# Designing a minibinder against RecX

The binder covers a mostly helical surface in the C-terminal half of the regulatory protein RecX from the FCB group, where aromatic and aliphatic side chains lie among charged ones. It is a 64-residue minibinder that meets this surface with its first two helices and the loop between them. However plausible they seem, the structures and binding effects described here are all computed, and none is measured.

Target sequence: MHNPKNIPLEEILNKMRKYCAFQERCVSDVKKKIDKFLVSKNDKIQIINSLTIERYIDEERFAISYCQGKFNTKKWGKQKITNELIKKKISRENIETAINSISKIDYIKSLNNLIDFKIKFIKDKDVFKRNGKLARFLLQRGYEFDIIWNQINKNKIKNE

Starting binder: MTERQRRLERLLDAADELHAERGITFSPETLKRWAAKINAASDPDEVAEVVEQFRREARRRRRQ

In silico complex, binder last:
Amino acid sequence: MHNPKNIPLEEILNKMRKYCAFQERCVSDVKKKIDKFLVSKNDKIQIINSLTIERYIDEERFAISYCQGKFNTKKWGKQKITNELIKKKISRENIETAINSISKIDYIKSLNNLIDFKIKFIKDKDVFKRNGKLARFLLQRGYEFDIIWNQINKNKIKNE
Amino acid sequence: MTERQRRLERLLDAADELHAERGITFSPETLKRWAAKINAASDPDEVAEVVEQFRREARRRRRQ
């Protein structure tokens, strides 16, 4: 068939240890990195298992680090963080743990800061149009519909 | 964009259209209620029916 590899398994494993030590990695990240080498399916499984046993990979630790990072630097809401973690094949349980690591106080503060930032660029005088544009902006950043309207309503914006 | 986001955008699009056509506005409580209904839909046909129900209810209301 084909020659399964031309680099020893131990050398690839050491490269993956360095890859994981540089930055938190999930299983899916490491699998993609391994795919750049000529490794058999069984060798790939063995590498992932070794990295997990040695705690180089920890899906819960990764989820928490990723979530906090995206919330703090990109100001992403919980729905966007959740969707990105799903794409990385993180378990529902680990996603829930990660999302719950964001304090409610910090989450509301981030949402209010985004509202204050965005409202400056909305020129509409019509309160309904302004609130609609603001809500769309916040939805796209992954904030929940209910919490968005609760915070917009606190800015004394007129309703129907 | 997630399916949940797409459904909410459809609700907001309908609200924008009704506002542009008739000057109708919606309270946050009304929008949250309809958001809950649209997110509970089990398939695309039900999503479309929820949006049409929203339009029909809004059109029965007339600003004085």

Residues numbered up to 64 belong to the binder, and all higher numbers belong to the target. At the outset, helix 1 runs past the target's L139, R136 and F145 toward D126 and F128. The loop rests on F128, and helix 2 lies along F145, D146, W149, N150 and N153. Each candidate is built on the best design so far and compared with it.

## Helix 1 and the loop over F128

The first candidate combines L8I and L12F, and it likely binds far more loosely than the starting design. The binder's L8 touches both L139 and F145 of the target, whereas I8 reaches only F145. F12 keeps the leucine's contacts with R136 and F145, including a backbone hydrogen bond, and adds A135. On helix 2, K32 trades its hydrogen bond to N150 for a salt bridge with D146. The lost L139 contact or the bulkier ring could be responsible, but the pair does not separate them. Both leucines stay.

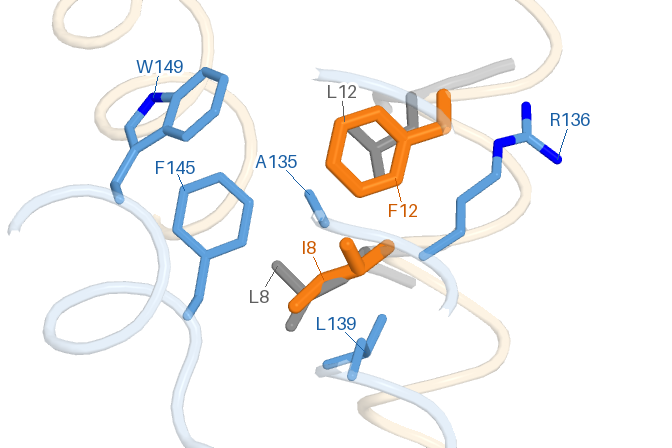
L8I and L12F near the target's A135, R136, L139, F145 and W149, with old side chains in gray, new ones in orange and target residues in blue. In every panel, a dashed line is a polar contact in that particular model; some don't hold up in repeat predictions, and the text doesn't count them.

The loop substitution F26W is predicted to be neutral for affinity. Tryptophan lies against the target's F128 just as phenylalanine does, and the larger ring finds no additional partner. F26 is retained.

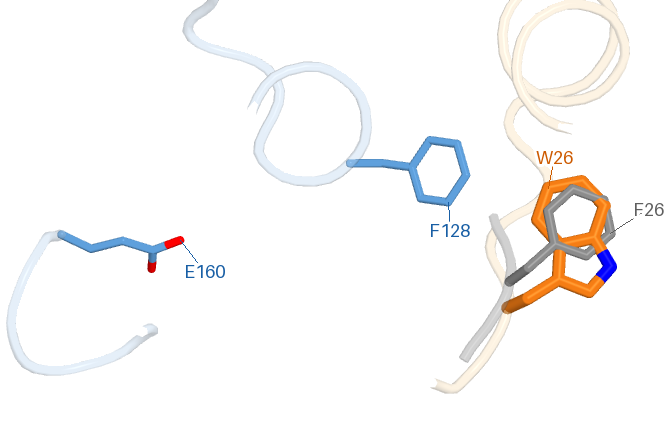
F26W with the target's F128 and E160.

Once F26P and R61W are made, the modelled interaction stays about as strong as before. Proline also rests on F128, which suggests that this contact does not need an aromatic ring. Position 61, on helix 3, has no lasting contact with the target as either residue. The binder's E9 gains some packing against R136, to no evident benefit, and neither substitution is kept.

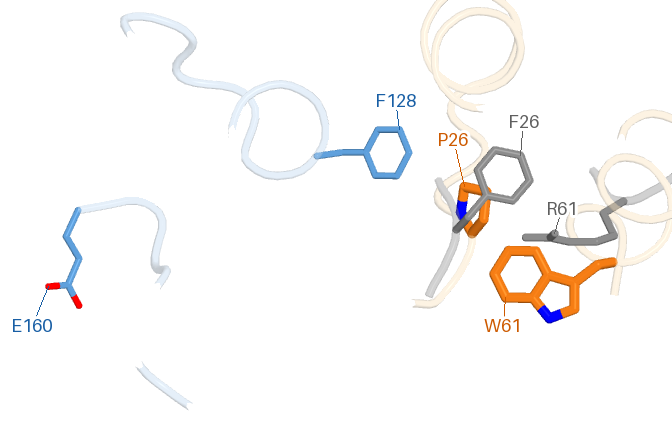
F26P and R61W, with the target's F128 and E160.

T25N leaves the binder with much the same predicted affinity. Threonine sits against the target's F128, while asparagine only grazes it. Since that contact can fade at little cost, it probably contributes little. The starting design remains the best design so far.

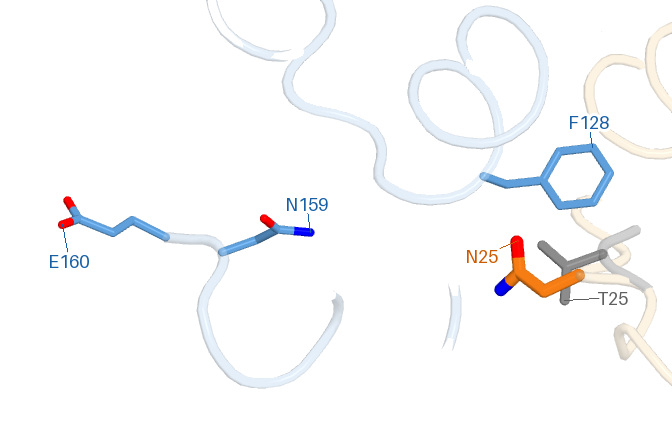
T25N near the target's F128, N159 and E160.

## The surface around F145 and W149

Modelled on its own, L12D appears to impair binding severely. Leucine lies against the target's F145 and R136, but with aspartate the binder has no reliable bound position, so new contacts cannot be described. A carboxylate might seem a good partner for arginine. The likelier reading is that this site needs a nonpolar side chain, and that a short, charged one gives up packing and is costly to strip of water. L12 stays.

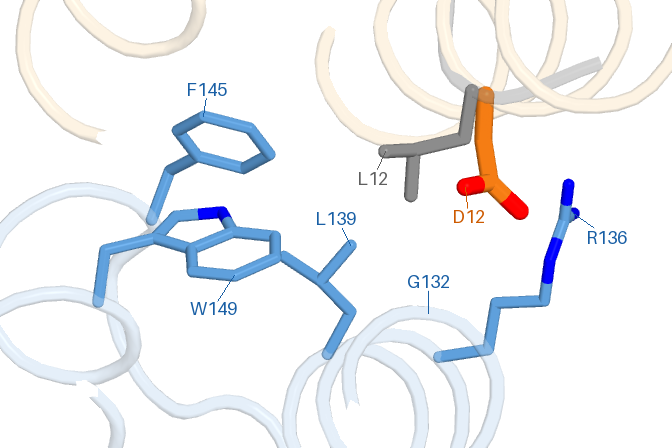
L12D, overlaid on the earlier design's pose, among the target's G132, R136, L139, F145 and W149.

With K32I, binding would probably improve. Lysine touches the target's F145 and D146 and forms a hydrogen bond with N150. Isoleucine keeps the D146 contact, gives up the other two and settles against W149. A compact hydrocarbon beside the indole ring plausibly gains more than an exposed hydrogen bond, for which water competes, can offer. K32I is carried forward.

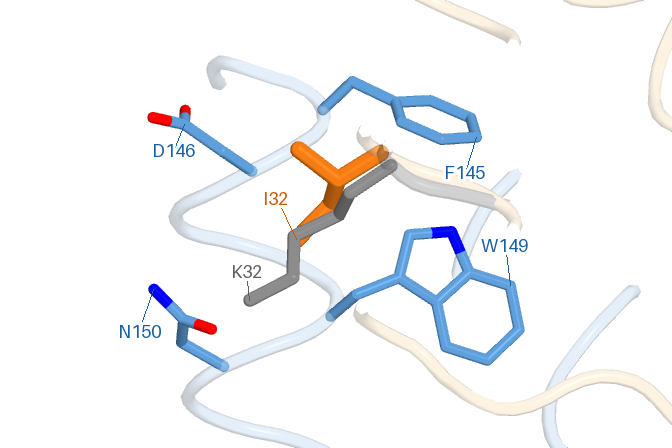
K32I beside the target's F145, D146, W149 and N150.

The candidate pairing L12D with I32V is likely a far looser binder than the best design so far. No dependable complex emerges to show what replaces the contacts of L12 with R136 and F145, or of I32 with D146 and W149. L12D has already caused a large predicted loss alone, so this says little about valine at position 32. Both substitutions are dropped.

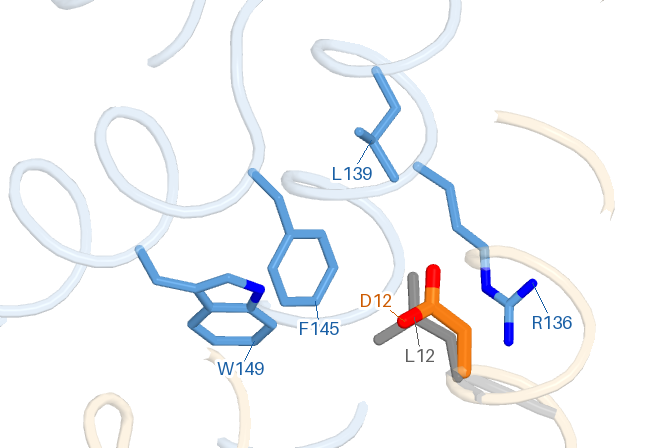
L12D, placed on the earlier design's pose, with the target's R136, L139, F145 and W149.

Together, F26I and A35S are predicted to enhance affinity. I26 only brushes the target's F128, against which phenylalanine sits firmly, and S35 touches F145 as alanine does. Elsewhere, the binder's L11 comes to rest on F145 and L12 reaches W149, while H19 loses a contact with K129. The substituted residues' own contacts do not explain the gain. A small shift that seats helix 1 closer to the aromatic rings might, though neither substitution can take the credit alone. Both are carried forward.

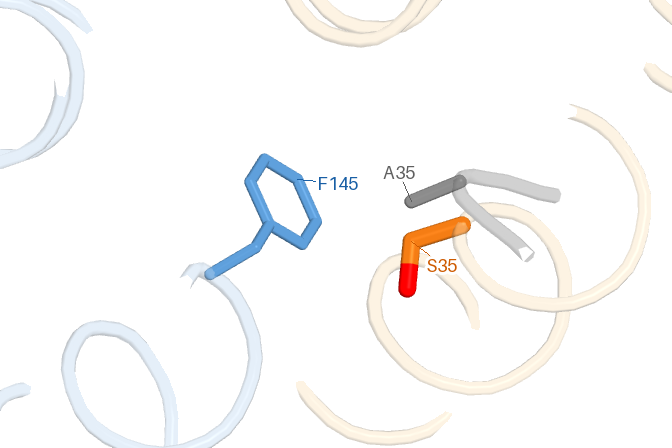
A35S next to the target's F145.

Once R4V and L31D are made, the computed interaction is badly undermined. Beforehand, R4 touches the target's Q79 and L31 lies against F145 and W149. Afterward, the binder cannot be placed with confidence. A charge facing two aromatic rings is the more obvious suspect, although a contribution from R4V cannot be excluded. Neither is kept.

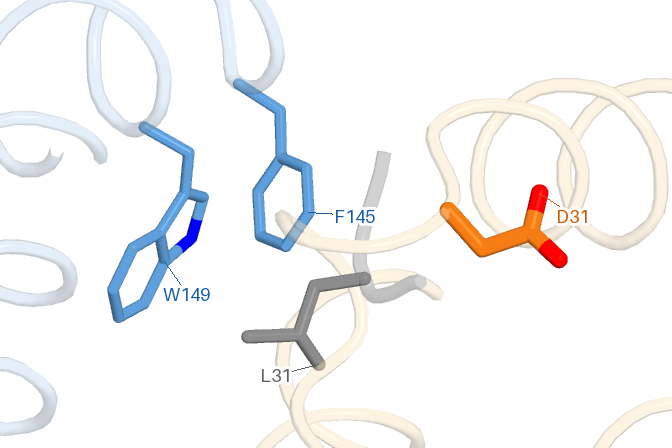
L31D, superimposed on the earlier design's pose, beside the target's F145 and W149.

E9I with L31Y yields a stronger binder in the prediction. Position 9 gives up its salt bridge with the target's R136 and instead touches L139, a natural partner for isoleucine. Y31 keeps the leucine's partners, F145 and W149, and offers them a broad aromatic face. The binder's H19 regains K129 and I26 settles onto F128, while the contacts of L11 with F145 and L12 with W149 disappear. Better nonpolar packing at either substituted position could explain the gain, and the two go forward together.

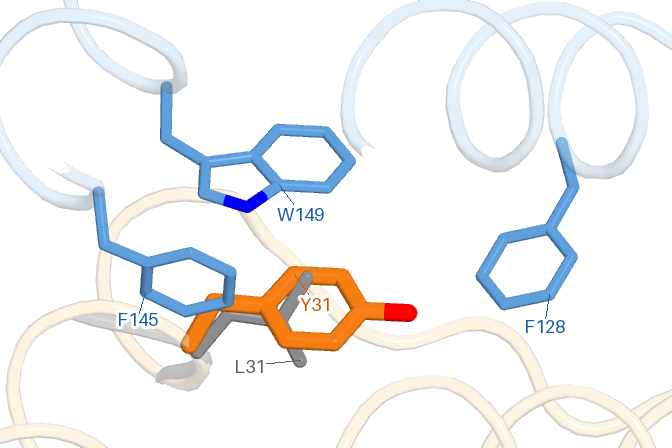
L31Y with the target's F128, F145 and W149.

The next candidate models L8T with Y31L, and binding appears to suffer greatly. T8 still touches the target's L139 and F145, and L31 still touches F145 and W149. The binder's T2 picks up N83, and I26 slips off F128. These contacts alone do not account for so large a loss. Threonine is smaller and more polar than leucine and less suited to a helix, and removing tyrosine may also undo some of the previous gain. L8 and Y31 remain.

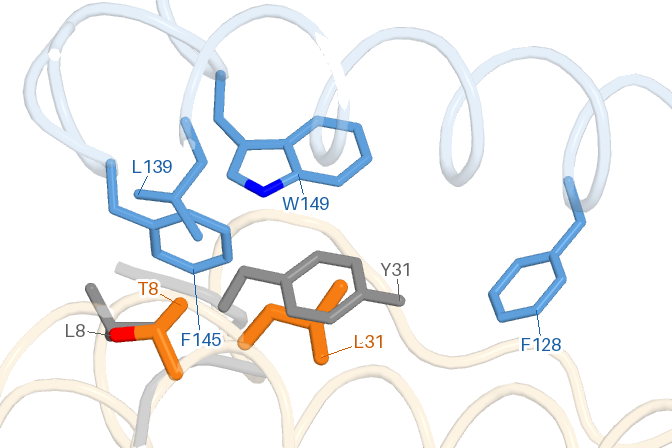
L8T and Y31L near the target's F128, L139, F145 and W149.

## The ends of helix 1 and the periphery

If R4Q and Q5L were made, binding would probably be little changed. Position 4 only skims the target's Q79 as either residue. L5 keeps the glutamine's packing on L139 but cannot form its hydrogen bond to that residue's backbone, and the binder's I9 loses touch with L139. Either the hydrogen bond is worth little or leucine's packing compensates for it. The pair is not adopted.

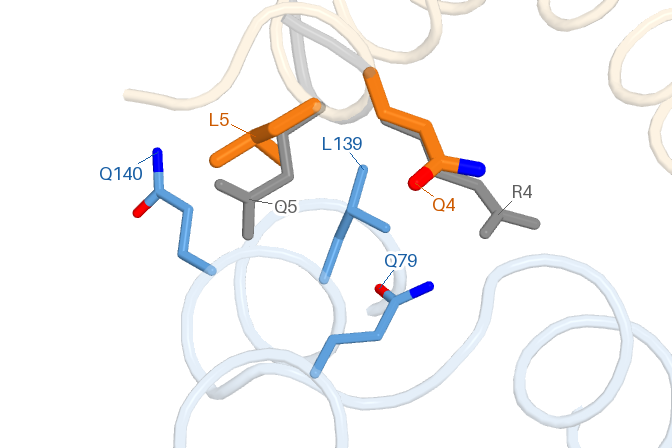
R4Q and Q5L with the target's Q79, L139 and Q140.

The S42A candidate is likely on par with the best design so far in affinity. This loop position makes no sustained contact with the target as serine or alanine, so removing the hydroxyl has no interaction to disturb. S42 stays.

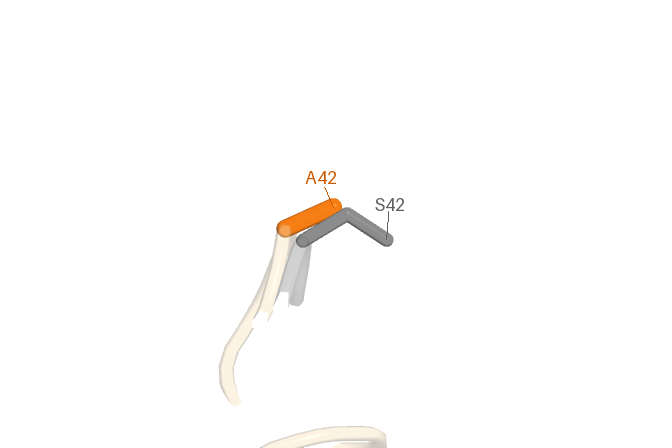
S42A, with no target residue near enough to be drawn.

H19W with I32L is predicted to reduce affinity sharply. Histidine forms a hydrogen bond with the target's D126 and lies against F128 and K129. Tryptophan touches all three but loses the hydrogen bond. L32 keeps D146 and W149 and adds F145, so added contacts evidently need not mean a better fit. Replacing a polar partner of D126 with a bulky ring is a plausible cause, but the different shape of leucine could also matter. H19 and I32 are retained.

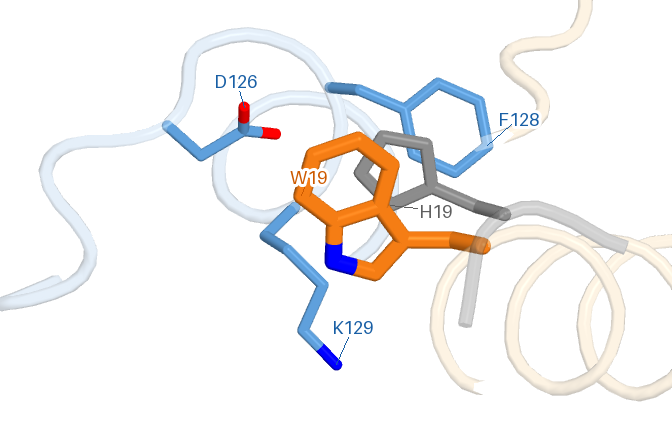
H19W beside the target's D126, F128 and K129.

Once Q5L and R61V are made, the predicted interaction is essentially preserved. Leucine again rests on the target's L139 without the backbone hydrogen bond, and position 61 still has no steady partner. This second pairing supports the view that position 5 accepts either glutamine or leucine. Neither substitution is kept.

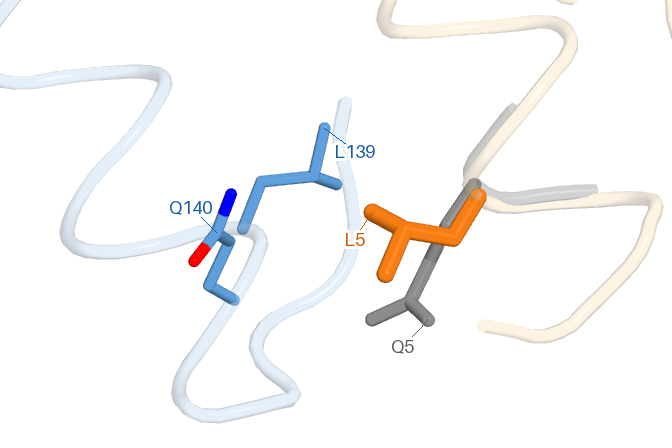
Q5L near the target's L139 and Q140.

R4Q alone leaves an equally good binder, as far as the prediction can tell. The arginine's faint contact with the target's Q79 disappears at no apparent cost. This also suggests that Q5L is neutral in its own right when paired with R4Q, and that R4V is the lesser suspect beside L31D. R4 remains.

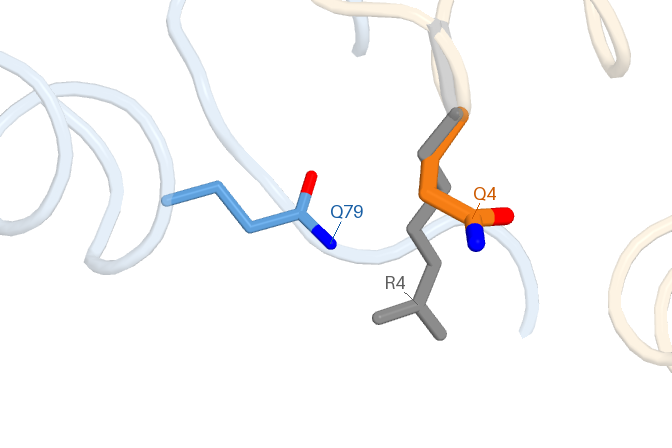
R4Q with the target's Q79.

Modelling A15G with S35A appears to leave binding about where it is. Position 15 only grazes the target's F128 as either residue, and A35 touches F145 as serine does. The binder's L12 gains W149 and Y31 gains F128, without a net benefit. The serine hydroxyl therefore looks dispensable, unless the two substitutions offset each other. Neither is carried forward.

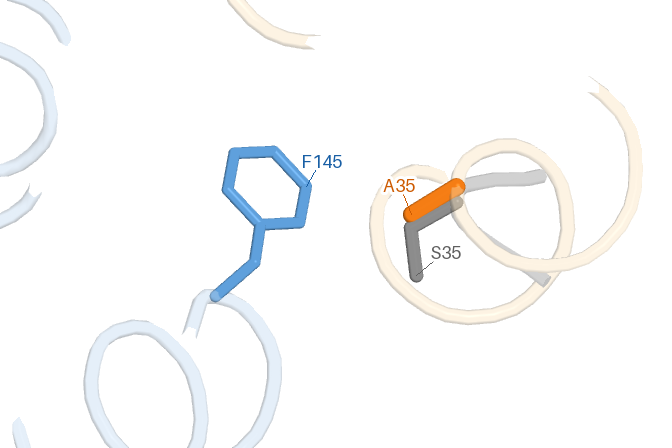
S35A against the target's F145.

## What the target asks of a binder

The best design overall carries E9I, F26I, L31Y, K32I and A35S. Its interface is modelled with confidence, and it is predicted to bind far better than the starting design.

Final binder: MTERQRRLIRLLDAADELHAERGITISPETYIRWSAKINAASDPDEVAEVVEQFRREARRRRRQ

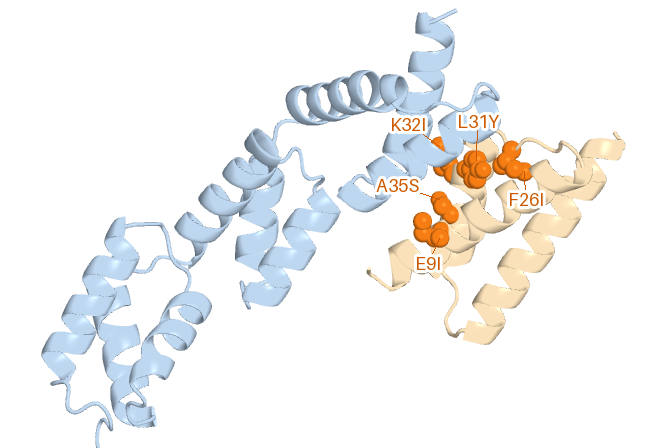
The final complex, with the target in pale blue, the binder in pale orange and the side chains that differ from the start as orange spheres.

The predictions favor a close nonpolar fit over the target's L139, F145 and W149. On helix 1, that means leucine at positions 8 and 12. On helix 2, it means isoleucine at position 32, the only gain traced to a single substitution, and a small residue at position 35. Isoleucine at 9 with tyrosine at 31 is favored as a pair, as is isoleucine at 26 with serine at 35.

Around this core, the favored design keeps the binder's H19 hydrogen-bonded to the target's D126, and D13 and D16 in salt bridges with R136, although those two aspartates are untested. Position 26 accepts several nonpolar shapes, and positions 4, 5, 25, 42 and 61 tolerate at least some change with little predicted effect.

Above all, the predictions argue against aspartate at position 12, and probably at 31, where it would face the target's aromatic rings. They also advise caution with β-branched residues at 8, phenylalanine at 12, tryptophan at 19 and leucine at 32, each seen only in a pair with a large predicted loss.